Side-chain changes in a nanobody against a bacterial DUF952 protein

The starting design was a 117-residue nanobody (VHH), placed with all three CDR loops against a bacterial DUF952 domain-containing protein. All structures and binding effects described here came from computation, not measurement.

Target sequence: MSRVYKILTRAEWEAARAAGRFEGSAVDRQDGFIHFSTAAQAQETARRHFAGQADLVVLEIEADDLGPGLKFEPSRGGDLFPHLYGPLDVAHVRAVTDAPPDADGVPQTGLSA

Starting nanobody sequence: QVQLVESGGGLVQSGDSLRLSCTASGRIEDFSYIGWYRQAPGKRRELVADILRAGIIYYADSVKGRFTISRDNTKDTVYLQMNSLKPEDTAVYYCNADPRSKTSDYWGKGTQVTVSS

Folding the sequences together gives this model.
């Protein structure tokens, strides 16, 4: 069983909790699927796409709970990244942790390869 | 689609300097990321230096103090000034960029840097 991770603002997470599902951040809606990362991918995603942003959280989800809408597809560097075609049911979120910035403004996910 | 074209590689001696250039077909100030990776034969590709949209610059520990990354937004070009080159800097250097609104990042074809001892 593998875990997949979503980085988003706390405001986005709180709105999703209230709604019962997460429809995606602006980039996700623009691209047509919700971007996730594996544990090995999450910290570089945080650095590359979220540096300089504050009040971020990381959601932890079991990949198997997301069903056939979760596809591993080529993205950054040609590596396979988890993409969810459809909304994320908040009941599948196993953990929510803060990703505070380090001294350089890079959010720290606590995840590594 | 973004195209990245590297130039400036070559054969130099230990202690010499080189300046690499990467010119993009898009507005680099709008990219979430642009920077340099390198790959020596038989090794994994490693991040050398990059500039994020927010202006945050990263350098690998092995190049800190010797390499400087910079950008010229009027030419959509990023530079890697490589000083005090060492034989272990020998690699193919790749420009890499992520224009944020795409699902994938983009890579140049690479430019060879060879540092003889």
């Amino acid at each position: 069983m593998s875990r997949v991770y979503k980085i988003l603002t706390r405001a986005e997470w709180e709105a999703a909790r209230a709604a019962g599902r997460f429809e995606g951040s602006a980039v996700d809606r623009q691209d047509g699927f919700i971007h996730f990362s594996t544990a090995a991918q999450a910290q570089e995603t945080a650095r590359r796409h979220f540096a300089g942003q504050a009040d971020l959280v990381v959601l932890e989800i079991e990949a198997d709970d997301l069903g056939p809408g979760l596809k591993f597809e080529p993205s950054r560097g040609g590596d396979l990244f988890p993409h969810l075609y459809g909304p994320l049911d908040v009941a599948h979120v196993r953990a929510v942790t803060d990703a505070p910035p380090d001294a350089d403004g890079v959010p720290q996910t606590g995840l590594s390869a | 689609q973004v195209q990245l074209v590297e130039s400036g590689g070559g054969l130099v001696q230990s202690g010499d300097s080189l300046r690499l250039s990467c010119t993009a077909s898009g507005r680099i100030e709008d990219f979430s990321y642009i920077g340099w990776y390198r790959q020596a034969p038989g090794k994994r590709r490693e991040l050398v230096a990059d500039i994020l949209r927010a202006g945050i610059i990263y350098y690998a520990d092995s190049v800190k103090g010797r390499f400087t990354i910079s950008r010229d937004n009027t030419k959509d070009t990023v530079y890697l000034q490589m000083n005090s080159l060492k034989p272990e800097d020998t690699a193919v250097y790749y420009c890499n960029a992520d224009p944020r609104s795409k699902t994938s990042d983009y890579w140049g074809k690479g430019t060879q840097v060879t540092v003889s001892s």

Numbering runs sequentially along each chain rather than following an antibody scheme. The nanobody gathered around the target's helical stretch R47, R48 and H49. In CDR1, S32 hydrogen-bonded to H49 and Y33 lay against R48, which also bonded to framework Y37. In CDR2, D50 formed a salt bridge with R47, while L52 and I56 rested on target R47 and A51. In CDR3, D98 touched R48 and bonded to H49, T103 met target D31 and S75, and D105 paired with R48 beside target R76 and G77. Mutations below are all in the nanobody, and each mutant was compared with the running best.

With S32N and Y33S applied in CDR1, predicted binding was reduced. The mutant could not be placed reliably on the target, so its new contacts were unknown. Serine could hardly cover target R48 as tyrosine had, and asparagine may have disturbed the bond to H49.

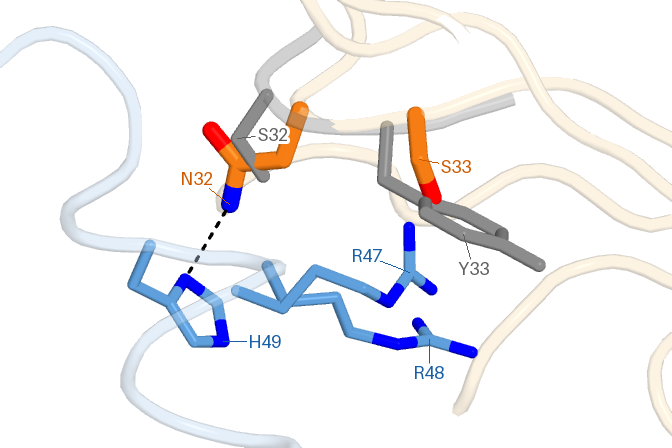
S32N and Y33S near target R47, R48 and H49, with old side chains gray, new ones orange and target residues blue. The close-ups each come from a single predicted structure, whose polar contacts are dashed; some don't hold up in repeat predictions, and the text doesn't count them.

Once D50E and L52E were introduced in CDR2, the modelled interaction weakened, leaving no dependable pose. Both original residues had contacted target R47. Glutamate kept the charge at 50 but lengthened its reach, while at 52 it replaced a nonpolar contact. Extra negative charge near an arginine was apparently not enough.

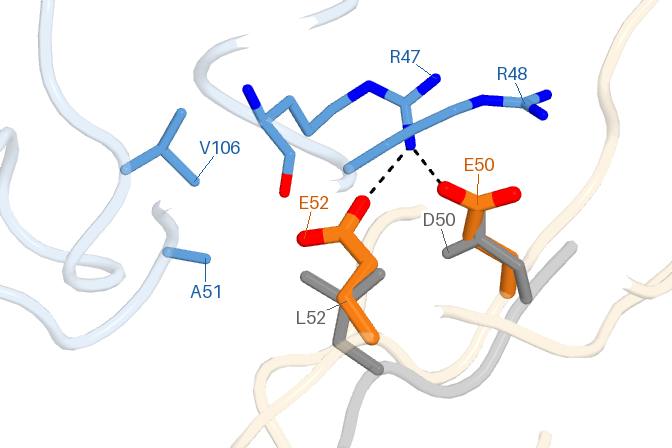
D50E and L52E near target R47, R48, A51 and V106.

Once Y33Q, D50Y, S104Y and D105Y were in the sequence, predicted affinity was lower and the placement uncertain. The mutant gave up the ring against target R48 and the acids paired with R47 and R48, and added bulk where S104 had grazed target S75. The lost charge pairs were a plausible cause.

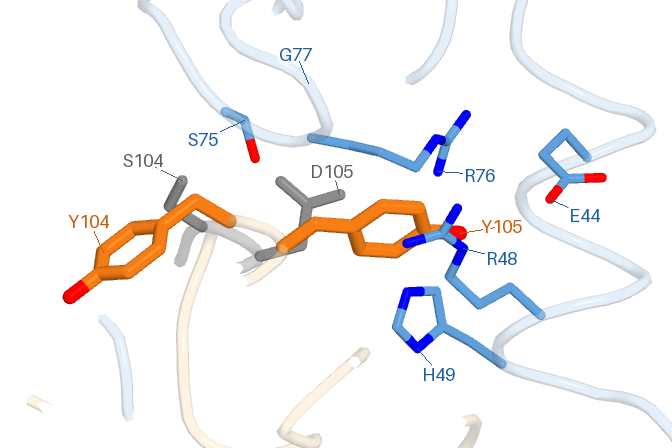
D105Y and S104Y laid onto the earlier pose, near target R48, S75, R76 and G77.

When the binder took on Y33I alone, its engagement was predicted to be impaired, and no reliable complex emerged. Isoleucine is hydrophobic, but it branches close to the backbone and perhaps could not follow target R48 as tyrosine had.

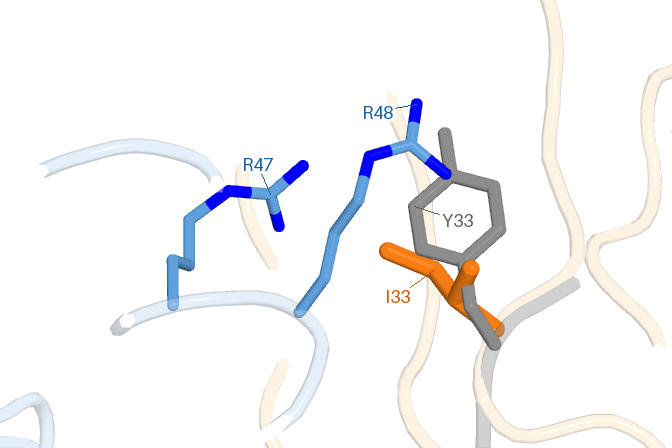
Y33I beside target R47 and R48.

With E29T applied in CDR1, predicted binding was enhanced. Neither residue touched the target steadily, so the effect was presumably indirect. Elsewhere, nanobody S32 gained a hydrogen bond to the R48 backbone and R100 settled against target H49 and F50, while D105 lost its salt bridge to R48. This mutant became the running best.

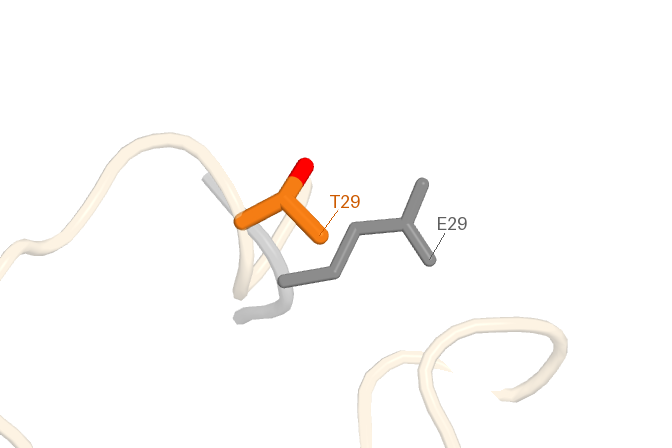
E29T, with no target residue close enough to be drawn.

Once D98E was introduced in CDR3, the modelled interaction weakened sharply and the pose became unreliable. In the running best, D98 had a salt bridge to target R48 and a hydrogen bond to H49. Since the charge was unchanged, one extra methylene probably misplaced the carboxylate in this version of the loop.

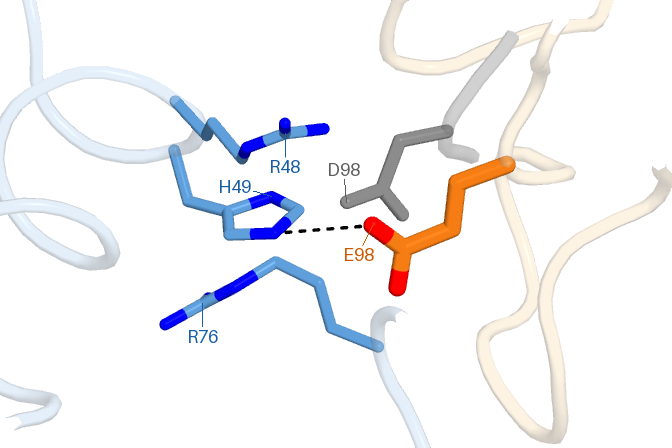
D98E near target R48, H49 and R76.

Once Y33L, L52S, D98E and D105E were in the sequence, predicted affinity was far lower, with no trustworthy placement. The original residues had contacted target R48, R47, H49 and G77. D98E had already been costly alone, so little could be concluded about the other three.

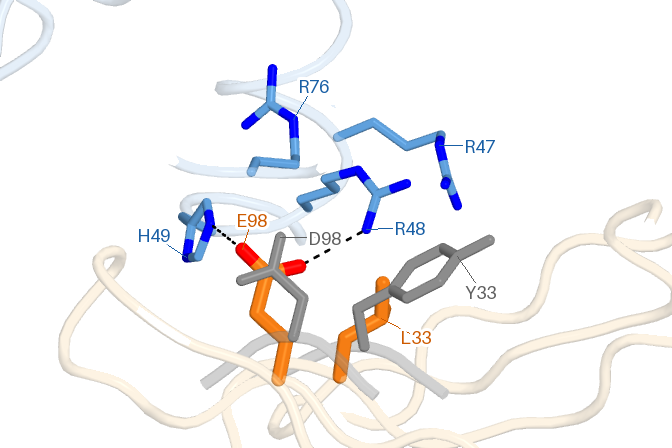
D98E and Y33L near target R47, R48, H49 and R76.

When the binder took on D50I, L52N, S101N and K102Y, its modelled engagement was severely impaired, and its position was unresolved. Isoleucine could not replace the salt bridge to target R47, and asparagine made the neighboring contact polar. In CDR3, S101 had been peripheral, but K102 had rested on target D31 and F33, so several losses may have combined.

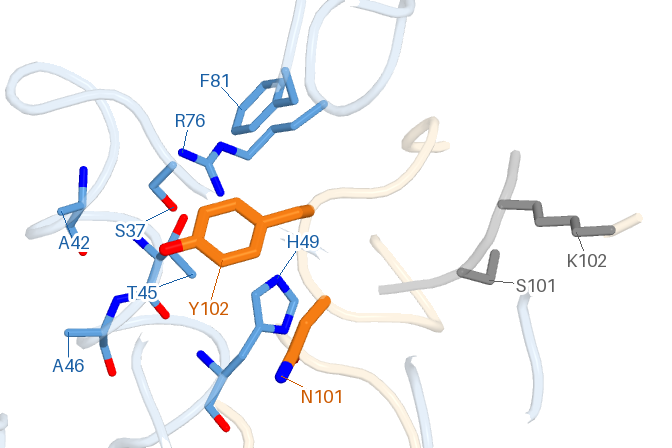
K102Y and S101N laid onto the earlier pose, near target T45, H49, R76 and F81.

With D105W applied, predicted binding was greatly reduced and no clear pose remained. Aspartate had hydrogen-bonded to the backbone of target G77. A bulky indole cannot accept such a bond and may also have crowded that loop.

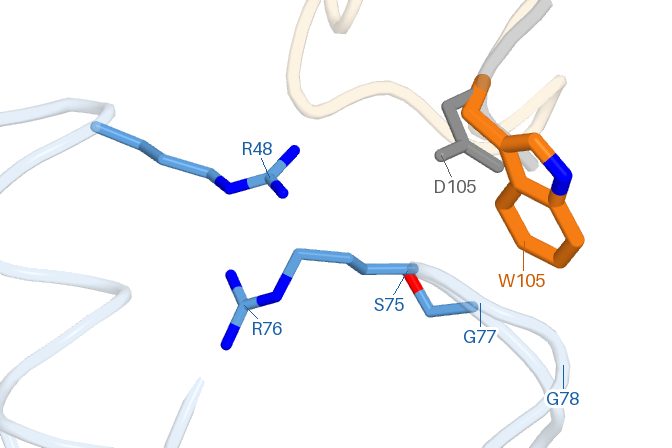
D105W near target R48, R76 and G77.

Once D98N and S104A were introduced, the modelled interaction weakened greatly, again without a reliable pose. Asparagine removed the charge paired with target R48, and alanine removed the hydroxyl from a residue bonded to the S75 backbone. Either loss could have mattered.

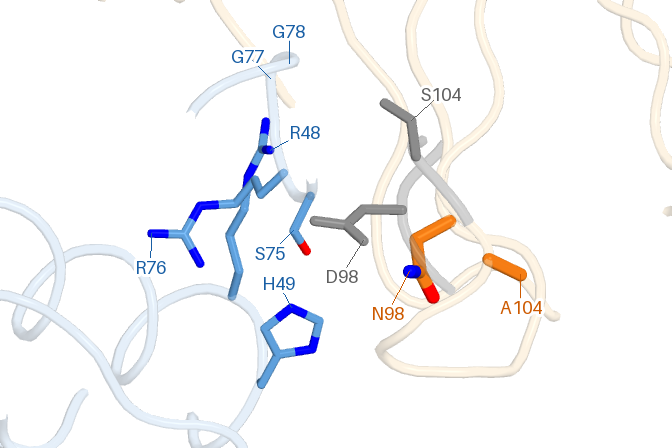
D98N and S104A near target R48, H49, S75 and R76.

Once D50P, L52R, R100Y and K102E were in the sequence, predicted affinity was much lower and the placement doubtful. The mutant lost the acid paired with target R47 and put a positive charge beside that arginine, as well as a negative one beside target D31. Repulsion seemed likely, and would have masked any benefit from relieving the like-charge approach of R100 to target K6.

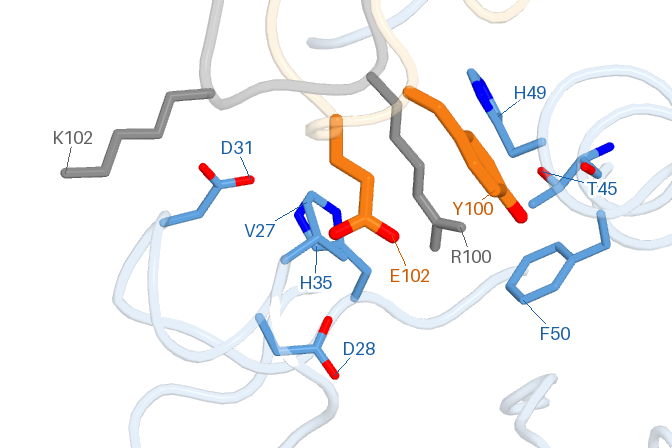
K102E and R100Y laid onto the earlier pose, near target D28, D31, H49 and F50.

When the binder took on Y58E and T103Y, its predicted engagement was enhanced, and the pose shifted. In CDR2, Y58 had only brushed target R47, whereas E58 formed a salt bridge with it, despite lying near target D104. T103 had by then lacked steady contacts, but Y103 nestled among target V27, H35, T45, H49 and F50 and bonded through its backbone to S75. Nanobody R100 left H49 and F50. Both the charge pair and the aromatic contacts could have contributed, and both mutations were carried forward.

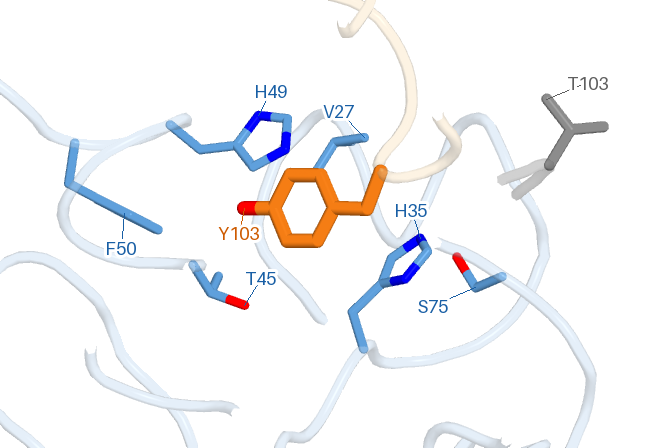
T103Y, with the old binder laid onto the new pose, among target V27, H35, T45, H49, F50 and S75.

With L52G, P99K, Y103R and S104R applied, predicted binding fell steeply and no dependable complex formed. Glycine stripped away the side chain touching target R47 and A51, and arginine replaced the ring at 103. Three added positive charges probably also suited this arginine-rich surface poorly.

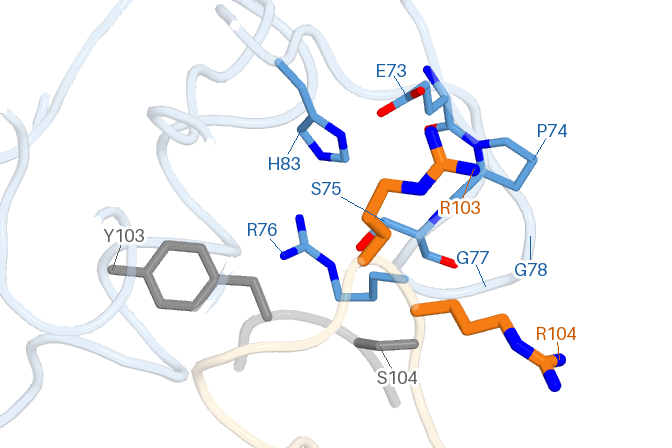
Y103R and S104R laid onto the earlier pose, near target E73, S75, R76 and H83.

Once Y33D, D50S, L52E and Y103E were introduced, the modelled interaction weakened drastically, leaving the pose uncertain. Acids replaced three side chains that had lain against target R48, R47 and the pocket around H35, while the D50 salt bridge was given up. Charge, it seemed, could not substitute for close fit.

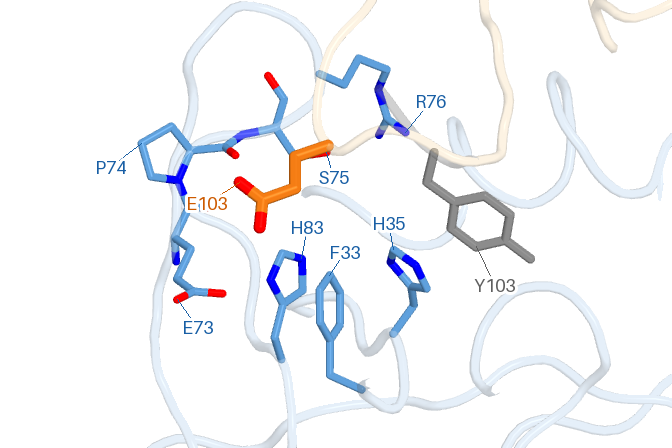
Y103E laid onto the earlier pose, near target F33, H35, S75 and R76.

Once Y33L, L52V, K102R and Y103W were in the sequence, predicted affinity was higher. L33 still lay against target R48, and V52 kept R47 while letting go of A51. Where K102 had made only glancing contact, R102 rested on target D31 and F33 and bonded through its backbone to D31 and S75. W103 retained the tyrosine's contacts and added a hydrogen bond to H49. The CDR3 gains perhaps outweighed the loss of bonds from nanobody Y37 and N96 to R48, and all four mutations entered the running best.

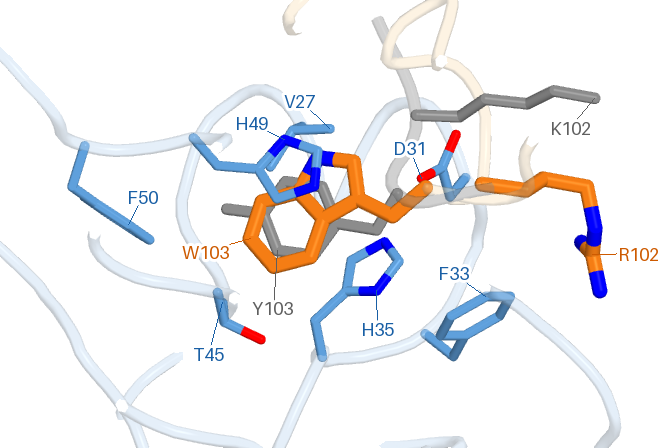
Y103W and K102R near target V27, D31, F33, H35, H49 and F50.

When the binder took on D98E and P99G, its engagement was predicted to be enhanced. E98 kept the aspartate's bonds to target R48 and H49 and reached R76 for a second salt bridge, while G99 merely grazed H49. Nanobody W103 traded target V27 and F50 for F81, S101 bonded to target D31, and I56 reached target D104. D98E had been very costly earlier, so flexible glycine, or the mutations adopted since, may have let the longer acid fit. Both mutations were kept.

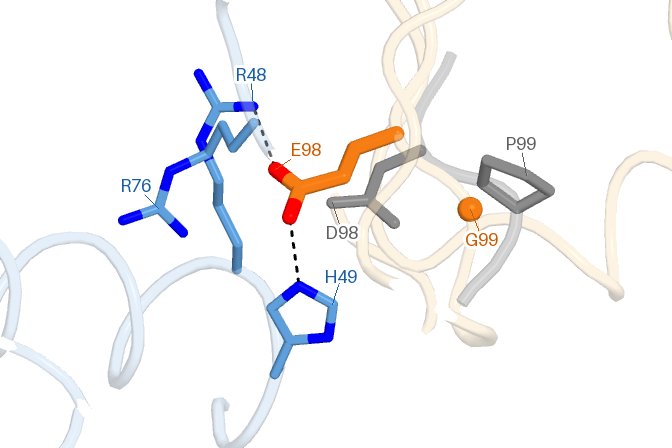
D98E and P99G near target R48, H49 and R76.

With V52T and W103Y applied, predicted binding was greatly reduced. T52 touched target A51 instead of R47. Y103 still met target H35, T45 and H49 but lost F81 and the backbone bonds to S75 and R76. Tyrosine had served earlier, so either the remodelled loop now preferred the larger ring or polar threonine was costly at 52.

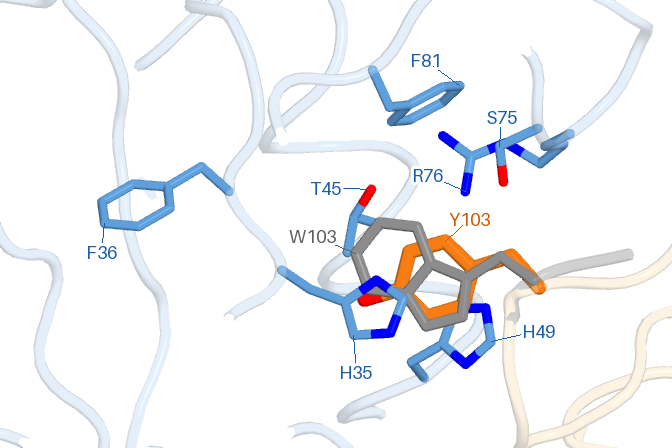
W103Y among target H35, T45, H49, S75, R76 and F81.

The best design overall therefore carried E29T, Y33L, L52V, Y58E, D98E, P99G, K102R and T103W. It was predicted to bind far better than the start, with a confidently modelled interface.

Final nanobody sequence: QVQLVESGGGLVQSGDSLRLSCTASGRITDFSLIGWYRQAPGKRRELVADIVRAGIIEYADSVKGRFTISRDNTKDTVYLQMNSLKPEDTAVYYCNAEGRSRWSDYWGKGTQVTVSS

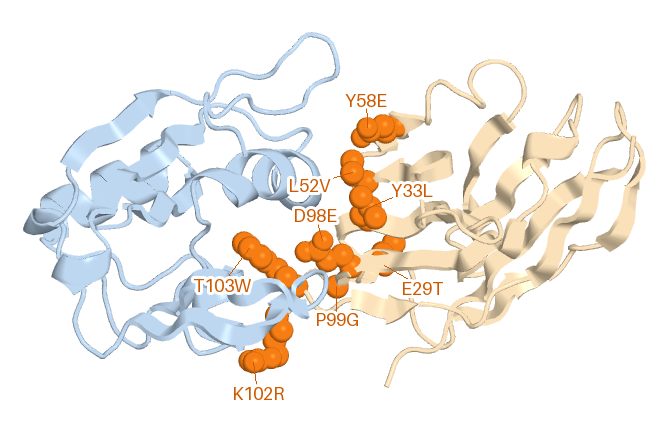
The final complex, with the target pale blue, the nanobody pale orange and side chains that differ from the start as orange spheres.

The predictions favored well-placed acids facing the target's arginines: nanobody D50 and E58 for R47, and E98, alongside G99, for R48 and R76. They favored nonpolar contact from L33 on R48, valine or leucine at 52 on R47, and I56 near target A51. In CDR3 they favored a large aromatic at 103, ultimately tryptophan, against target H35, T45, H49 and F81, with R102 beside target D31 and F33 and D105 at the G77 backbone. They disfavored isoleucine at 33 and tryptophan at 105, each tested alone. On the weaker evidence of combined mutations, they also disfavored losing the acids at 50 and 98, polar residues at 33 and 52, and charge at 103.